The starting design was a nanobody modeled against a YopX domain-containing protein from Lactobacillaceae.

Target sequence: MNYRNGRKINVGDILWAKAARWIVTDNYQMRLIGKEMEFTQTILPAFVEYVGNVHENPELLEADK

Starting nanobody: QVQLVESGGGLVQVGGSLRLSCVVSGSVSNVLATGWYRQAPGKRREMVADIYSSGTTYYAGSVKGRFTISRDNAKKTSYLQMNNVKPEDTGVYYCRLLGSSSYWGQGTQVTVSS

All structures here were computed, so every effect on binding is an estimate that no experiment has checked. Residues are numbered sequentially along each chain, not by an antibody scheme.

The nanobody engaged the target with all three CDR loops and part of its framework. CDR1 hydrogen-bonded to the target's Arg31, Glu36 and Glu38 and laid Leu32 against the target's Ile23 and Thr25. CDR2 covered the target's Val11, Asp26 and His55, while CDR3 reached the target's Ile23, Gly34 and Val54. From the framework, Tyr37 and Trp104 rested on the target's Pro58, and Met47 on its His55.

Mutating serine 29 to tryptophan in CDR1 was predicted to be deleterious. The serine had hydrogen-bonded to the backbone of the target's Glu36, and the mutant could not be placed with confidence. A large ring may be hard to fit where a small hydroxyl approached the target's main chain.

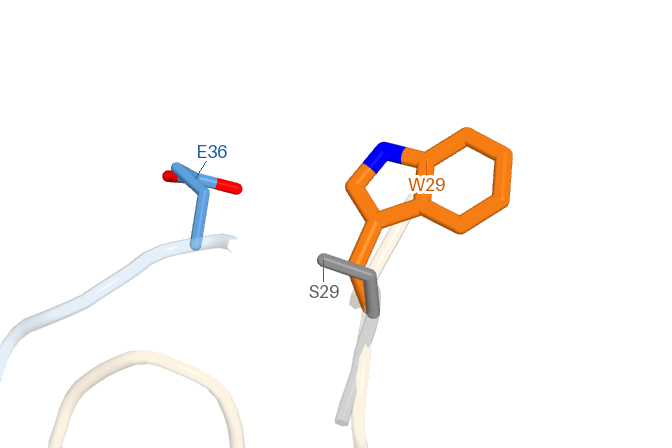
Serine 29 to tryptophan near the target's Glu36, with the old side chain gray, the new one orange and target residues blue, as in all close-ups. Dashes in these pictures mark polar contacts in a single prediction; the text counts only contacts that most of the models share.

Changing tyrosine 58 to serine in CDR2 also gave a poorer predicted binder than the starting design. The tyrosine ring had lain across the target's Val11 and His55, and without it the model found no reliable pose. Serine is probably too short to cover that surface.

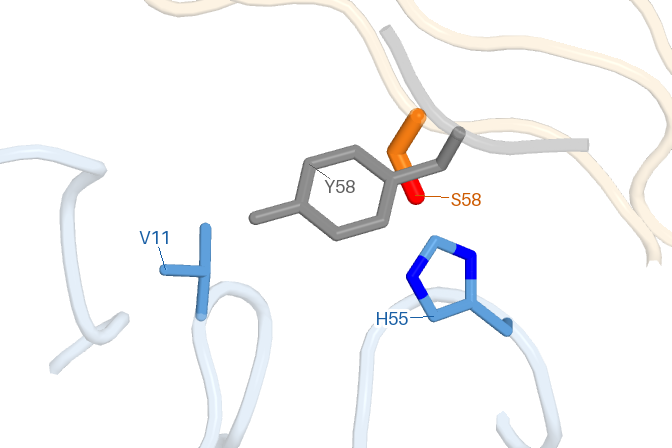
Tyrosine 58 to serine, with the target's Val11 and His55.

A mutant combining tyrosine 52 to tryptophan in CDR2 with serine 101 to leucine in CDR3 ranked far higher. Tyr52 had touched the target's Val11, Asp26 and His55, hydrogen-bonding to the histidine. Trp52 gave up His55 but spread onto the target's Gly12 and Ile23, and the binder's Asp50 now met the histidine. Ser101 had only grazed the target's Leu61, whereas Leu101 settled against its Gly34 and Lys35.

CDR1 also exchanged its bonds to the target's Glu36 backbone for a new one to Glu38. Burying more nonpolar surface could explain the gain, though the two mutations' shares are unknown. Both were carried forward in the best design so far.

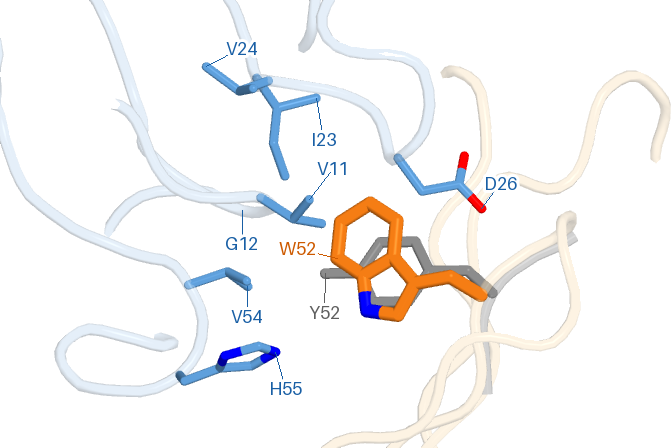
Tyrosine 52 to tryptophan, with the target's Val11, Gly12, Ile23, Asp26 and His55.

With valine 31 to proline in CDR1 and tryptophan 52 to serine, the nanobody was far less likely to bind, by the model. No dependable pose emerged. Val31 had hardly contacted the target, but Trp52 had covered the patch around the target's Val11 and Ile23. Losing that ring is a plausible cause, although proline could also have distorted CDR1.

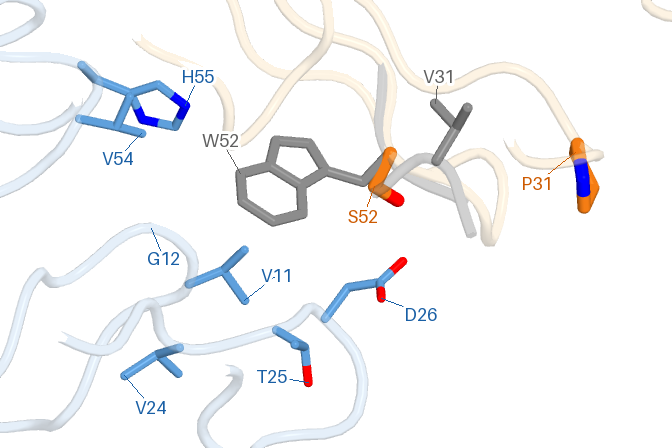
Tryptophan 52 to serine and valine 31 to proline, overlaid on the earlier pose near the target's Val11, Gly12, Asp26 and His55.

Serine 100 to methionine, in CDR3, was predicted to be beneficial. The serine had only brushed the target's stretch from Arg31 to Glu38. Met100 made a backbone-to-backbone hydrogen bond with the target's Gly34 and lay along its Glu36, Met37 and Glu38. A long, flexible side chain probably suits this loop because it can follow the nonpolar parts of those residues. The gain came even though the binder's Arg96 lost a salt bridge to the target's Glu62, and Met100 joined the best design so far.

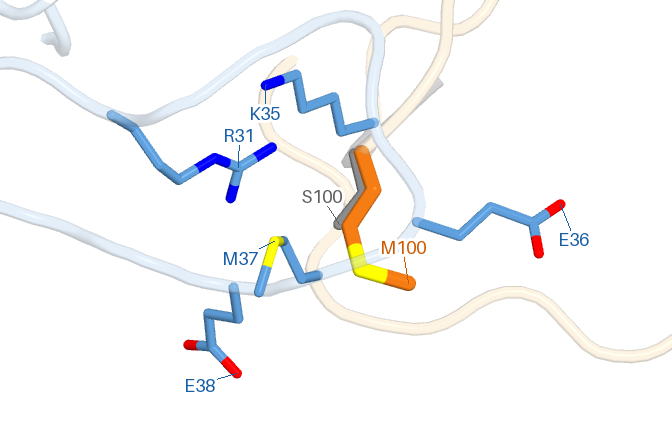
Serine 100 to methionine beside the target's Glu36, Met37 and Glu38.

Pairing aspartate 50 to glycine with serine 54 to alanine, both in CDR2, made predicted affinity much lower. Asp50 had rested against the target's His55 and hydrogen-bonded to it, while glycine made no lasting contact. Ala54 kept the backbone bond to the target's Asp26 but lacked the serine's side-chain bond, and the neighboring Ser53 let go of Asp26 too. New contacts elsewhere apparently could not offset weakening both polar anchors.

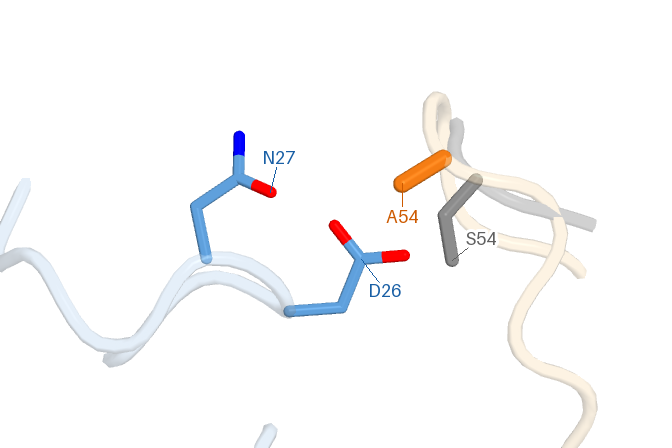
Serine 54 to alanine, with the target's Asp26 and Asn27.

The combination of valine 31 to isoleucine and leucine 98 to phenylalanine was predicted to be neutral and was not kept. Neither residue at position 31 held a steady contact. In CDR3, Leu98 had touched the target's Val54, and Phe98 extended to its Ile23, Ile33 and Leu61 as well, while the binder's Trp104 left the target's Pro58. This hydrophobic patch seemed to accept a ring, but the wider contact brought no net benefit.

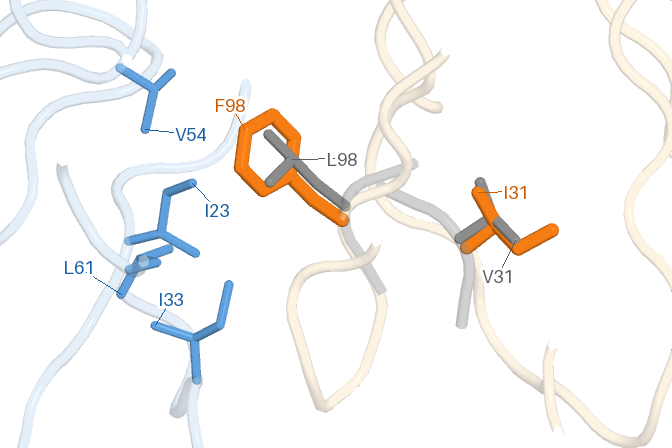
Leucine 98 to phenylalanine and valine 31 to isoleucine, with the target's Ile23, Ile33, Val54 and Leu61.

The mutant carrying serine 102 to alanine in CDR3 ranked lower than the best design so far. Alanine touched the target's Leu61 just as serine had. Nearby, however, the binder's Arg96 lost its bond to the target's Pro58 backbone, and Leu98 slipped off the target's Val54. The hydroxyl may help hold CDR3 in shape, though the contacts at position 102 do not show how.

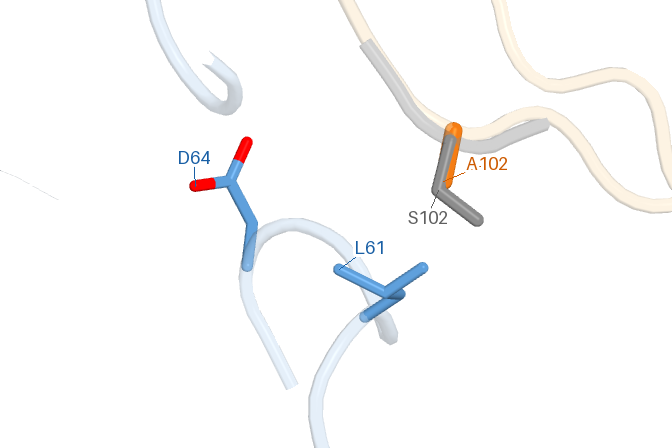
Serine 102 to alanine, with the target's Leu61 and Asp64.

Aspartate 50 to leucine together with serine 54 to proline produced a much poorer predicted binder, whose position on the target was uncertain. Leucine cannot reproduce the aspartate's hydrogen bond to the target's His55. Proline has neither the hydroxyl nor the backbone NH that serine could offer the target's Asp26. Either loss might have been enough.

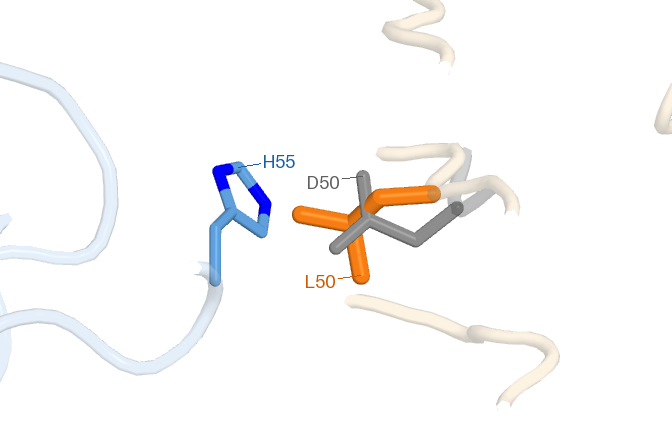
Aspartate 50 to leucine, overlaid on the earlier pose beside the target's His55.

When asparagine 30 to serine in CDR1 was combined with methionine 100 to phenylalanine, predicted affinity was lower. Ser30 preserved the asparagine's contacts with the target's Arg31 and Glu38. Phe100 preserved the methionine's and added the target's Lys35, but the binder's Leu101 lost touch with Lys35 and Glu36. The rigid ring may have displaced its neighbor, although an effect of Ser30 cannot be excluded.

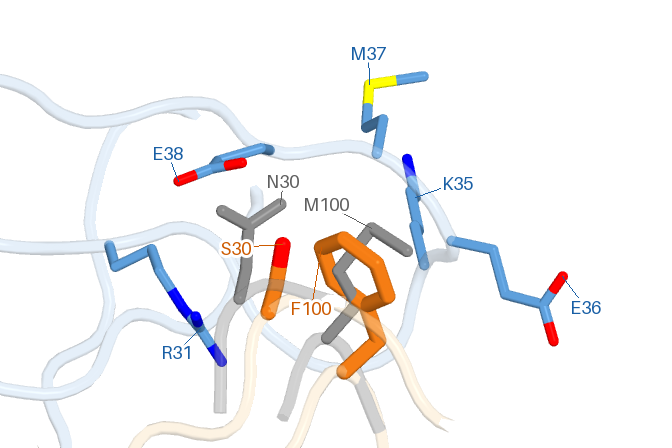
Methionine 100 to phenylalanine and asparagine 30 to serine, with the target's Arg31 and Lys35 through Glu38.

Introducing serine 29 to threonine along with glycine 99 to tyrosine gave a better predicted binder. Ser29 no longer had a steady partner by this stage, and Gly99 in CDR3 had offered only a backbone bond to the target's Arg31. Both new residues hydrogen-bonded to the target's Glu38, and the tyrosine also leaned against it. Hydroxyl groups are good donors for a carboxylate, which may explain the pair's advantage. CDR2 also gained bonds to the target's Asp26 and Asn27. Both mutations became part of the best design so far.

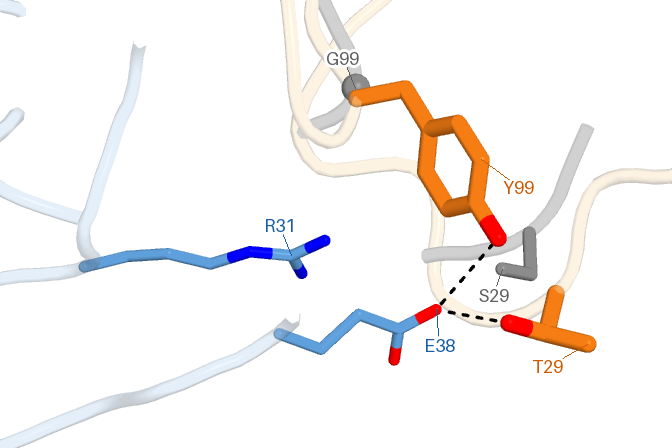
Glycine 99 to tyrosine and serine 29 to threonine, with the target's Arg31 and Glu38.

Tryptophan 52 to methionine with serine 53 to tyrosine was predicted to be strongly deleterious. The model could not settle on a pose. Trp52 had by now spanned the target's Val11, Gly12, Ile23, Thr25, Asp26 and Val54, and Ser53 had hydrogen-bonded to Asp26. Methionine is hydrophobic but may be too narrow to replace the flat indole, and tyrosine may have crowded the aspartate.

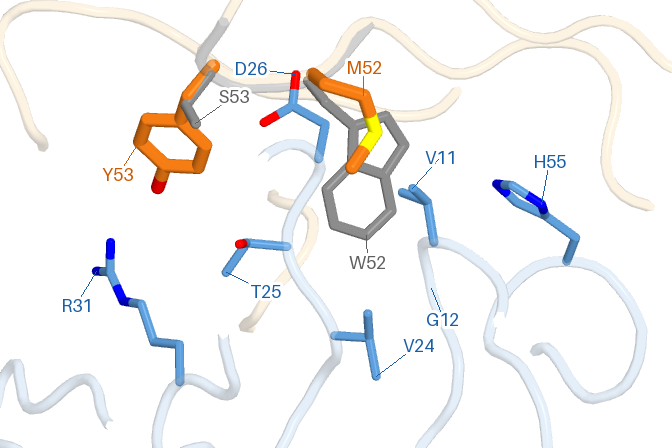
Tryptophan 52 to methionine and serine 53 to tyrosine, overlaid on the earlier pose near the target's Val11, Thr25 and Asp26.

Serine 102 to asparagine left the nanobody less likely to bind, by the model. Unlike serine, asparagine made no stable contact with the target's Leu61, and the pose shifted. The binder's Asn30, Leu32 and Tyr37 lost contacts with the target's Arg31, Ile23 and Val54, respectively, while other contacts formed. Together with the alanine result, this suggested that both small size and a hydroxyl mattered here.

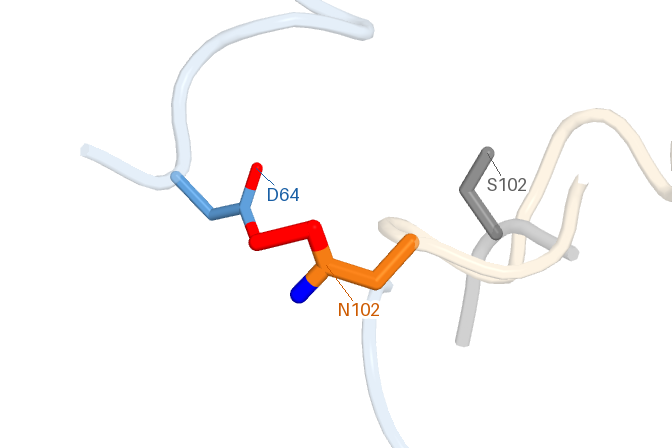
Serine 102 to asparagine near the target's Asp64, with the earlier binder overlaid on the new pose.

A mutant with valine 31 to isoleucine and tyrosine 58 to phenylalanine ranked about level with the best design so far, which stayed unchanged. Ile31, like valine, only skimmed the target's Arg31. Phe58 covered the target's Val11 and His55 as tyrosine had, suggesting that the ring did the work and its hydroxyl was dispensable.

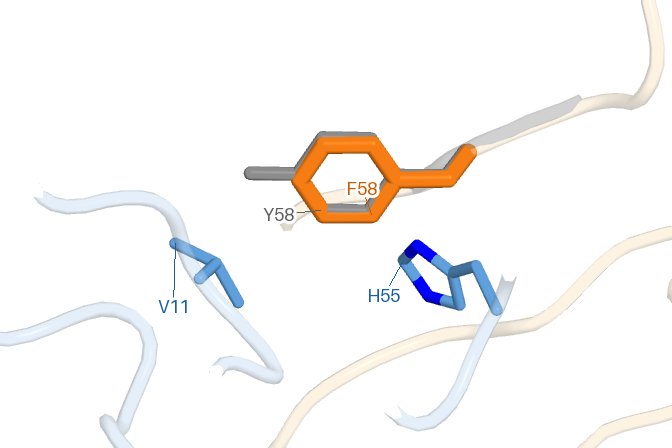
Tyrosine 58 to phenylalanine, with the target's Val11 and His55.

Predicted affinity was far lower for tryptophan 52 to proline combined with leucine 98 to arginine. This mutant had no trustworthy pose. Proline removed the broad ring from CDR2, and arginine put a charge where leucine had met the target's Ile23 and Val54. Since Trp52 had touched those same residues, both mutations probably undermined one hydrophobic patch.

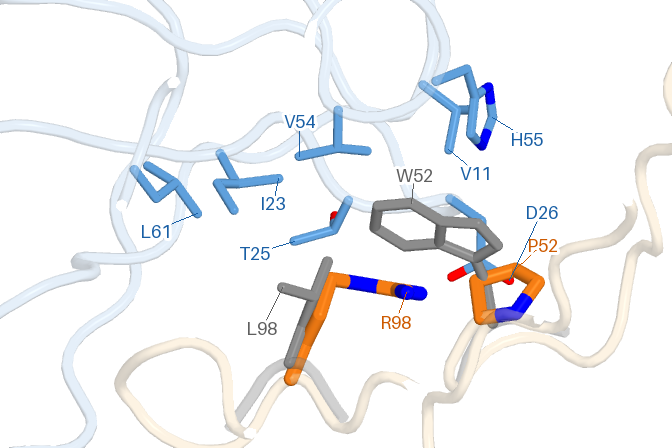
Tryptophan 52 to proline and leucine 98 to arginine, overlaid on the earlier pose with the target's Val11, Ile23, Asp26, Val54 and Leu61.

Methionine 100 to phenylalanine, this time with serine 102 to leucine, ranked far lower. Locally, both residues gained contacts. Phe100 again added the target's Lys35, while Leu102 reached beyond the target's Leu61 to Val54 and Pro58 and formed a backbone bond with Leu61. However, the binder's Tyr37 lost its hold on Val54 and Pro58, and its Leu32 left the target's Ile23. The bulkier residues may have gained their contacts at the expense of the rest of the interface.

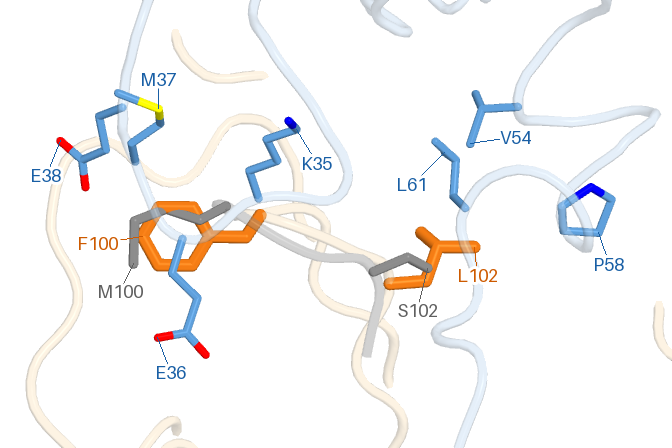
Methionine 100 to phenylalanine and serine 102 to leucine, with the target's Lys35 through Glu38, Val54, Pro58 and Leu61.

Aspartate 50 to asparagine plus leucine 98 to methionine made binding much less likely, by the model. Although both mutations were conservative, the nanobody could no longer be positioned reliably. Asp50 had bonded to the target's His55, and Leu98 had sat against its Ile23 and Val54. Asparagine can still hydrogen-bond, so the aspartate's charge may have mattered, but the more flexible methionine could also have been responsible.

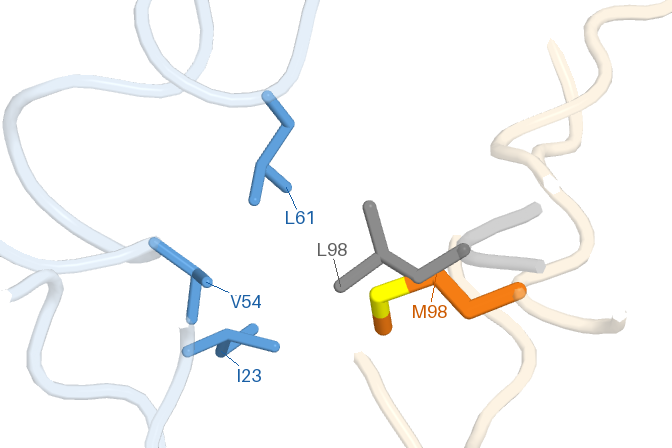
Leucine 98 to methionine, with the target's Ile23, Val54 and Leu61.

The pairing of aspartate 50 to alanine and tyrosine 58 to leucine was a far poorer predicted binder. Both original residues had engaged the target's His55. Alanine had no persistent contact, and leucine only grazed the Val11 and His55 that the ring had covered. The binder's Thr29 and Asn30 also lost their bonds to the target's Glu38, suggesting that loosening one side of the interface disturbed the other.

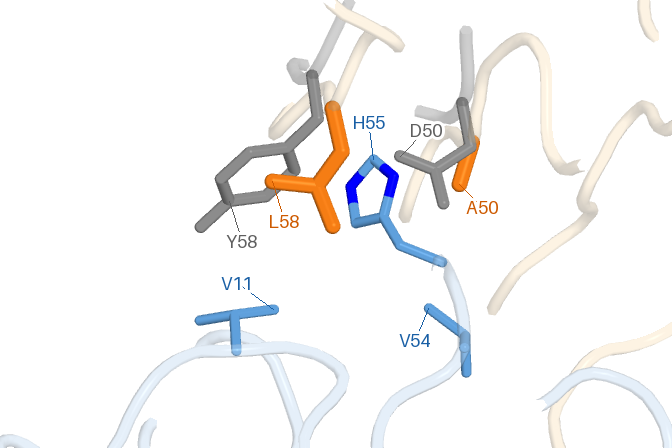
Tyrosine 58 to leucine and aspartate 50 to alanine, with the target's Val11, Val54 and His55.

On its own, tyrosine 58 to tryptophan was predicted to be highly deleterious. Tryptophan stayed against the target's His55 but lost Val11. The binder's Thr29, Leu32 and Tyr37 also lost contacts, despite a regained salt bridge from Arg96 to the target's Glu62. Considered alongside serine, leucine and phenylalanine, this suggested that the site suited a single six-membered ring.

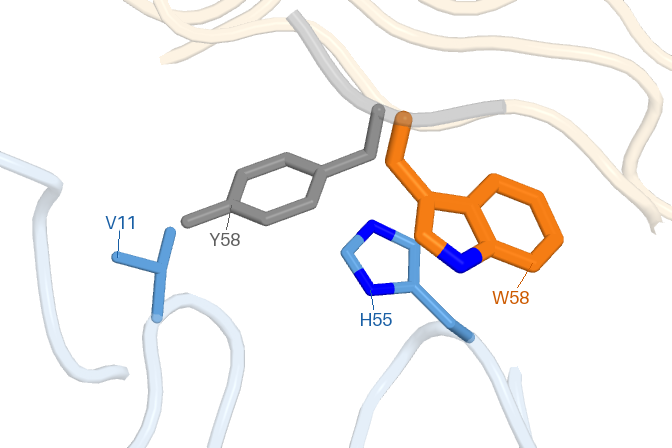
Tyrosine 58 to tryptophan, with the target's Val11 and His55.

The best design overall carried serine 29 to threonine, tyrosine 52 to tryptophan, glycine 99 to tyrosine, serine 100 to methionine and serine 101 to leucine. It ranked far higher than the starting nanobody, and its interface was modeled with confidence.

Final nanobody: QVQLVESGGGLVQVGGSLRLSCVVSGSVTNVLATGWYRQAPGKRREMVADIWSSGTTYYAGSVKGRFTISRDNAKKTSYLQMNNVKPEDTGVYYCRLLYMLSYWGQGTQVTVSS

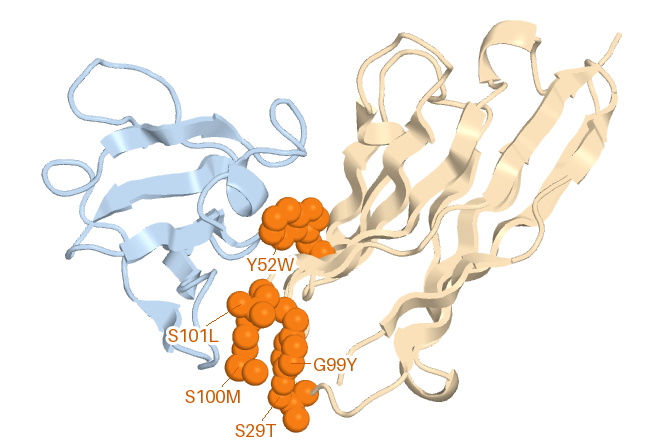
The final complex, with the target pale blue, the binder pale orange and the side chains that differ from the start as orange spheres.

Against this target, the predictions favored broad hydrophobic cover of Val11, Ile23 and Val54, supplied by tryptophan at binder position 52, with leucine or phenylalanine at 98. Around the target's His55 they favored aspartate at 50 and tyrosine or phenylalanine at 58. The target's acidic residues were met by hydrogen-bond donors: Ser53, Ser54 and Thr56 for Asp26, and Thr29, Asn30 and Tyr99 for Glu38. Methionine at 100 and leucine at 101 suited the target's loop from Gly34 to Glu38, while serine at 102 and the framework's Tyr37 and Trp104 covered the region of its Pro58 and Leu61.

The predictions argued against tryptophan at binder positions 29 or 58, serine at 58, and replacing Ser102. Every mutant that replaced Asp50 or Trp52 ranked far lower, and both with Phe100 ranked lower, although each of these also carried another mutation. Extra contacts at one residue were a poor guide when established contacts elsewhere were lost.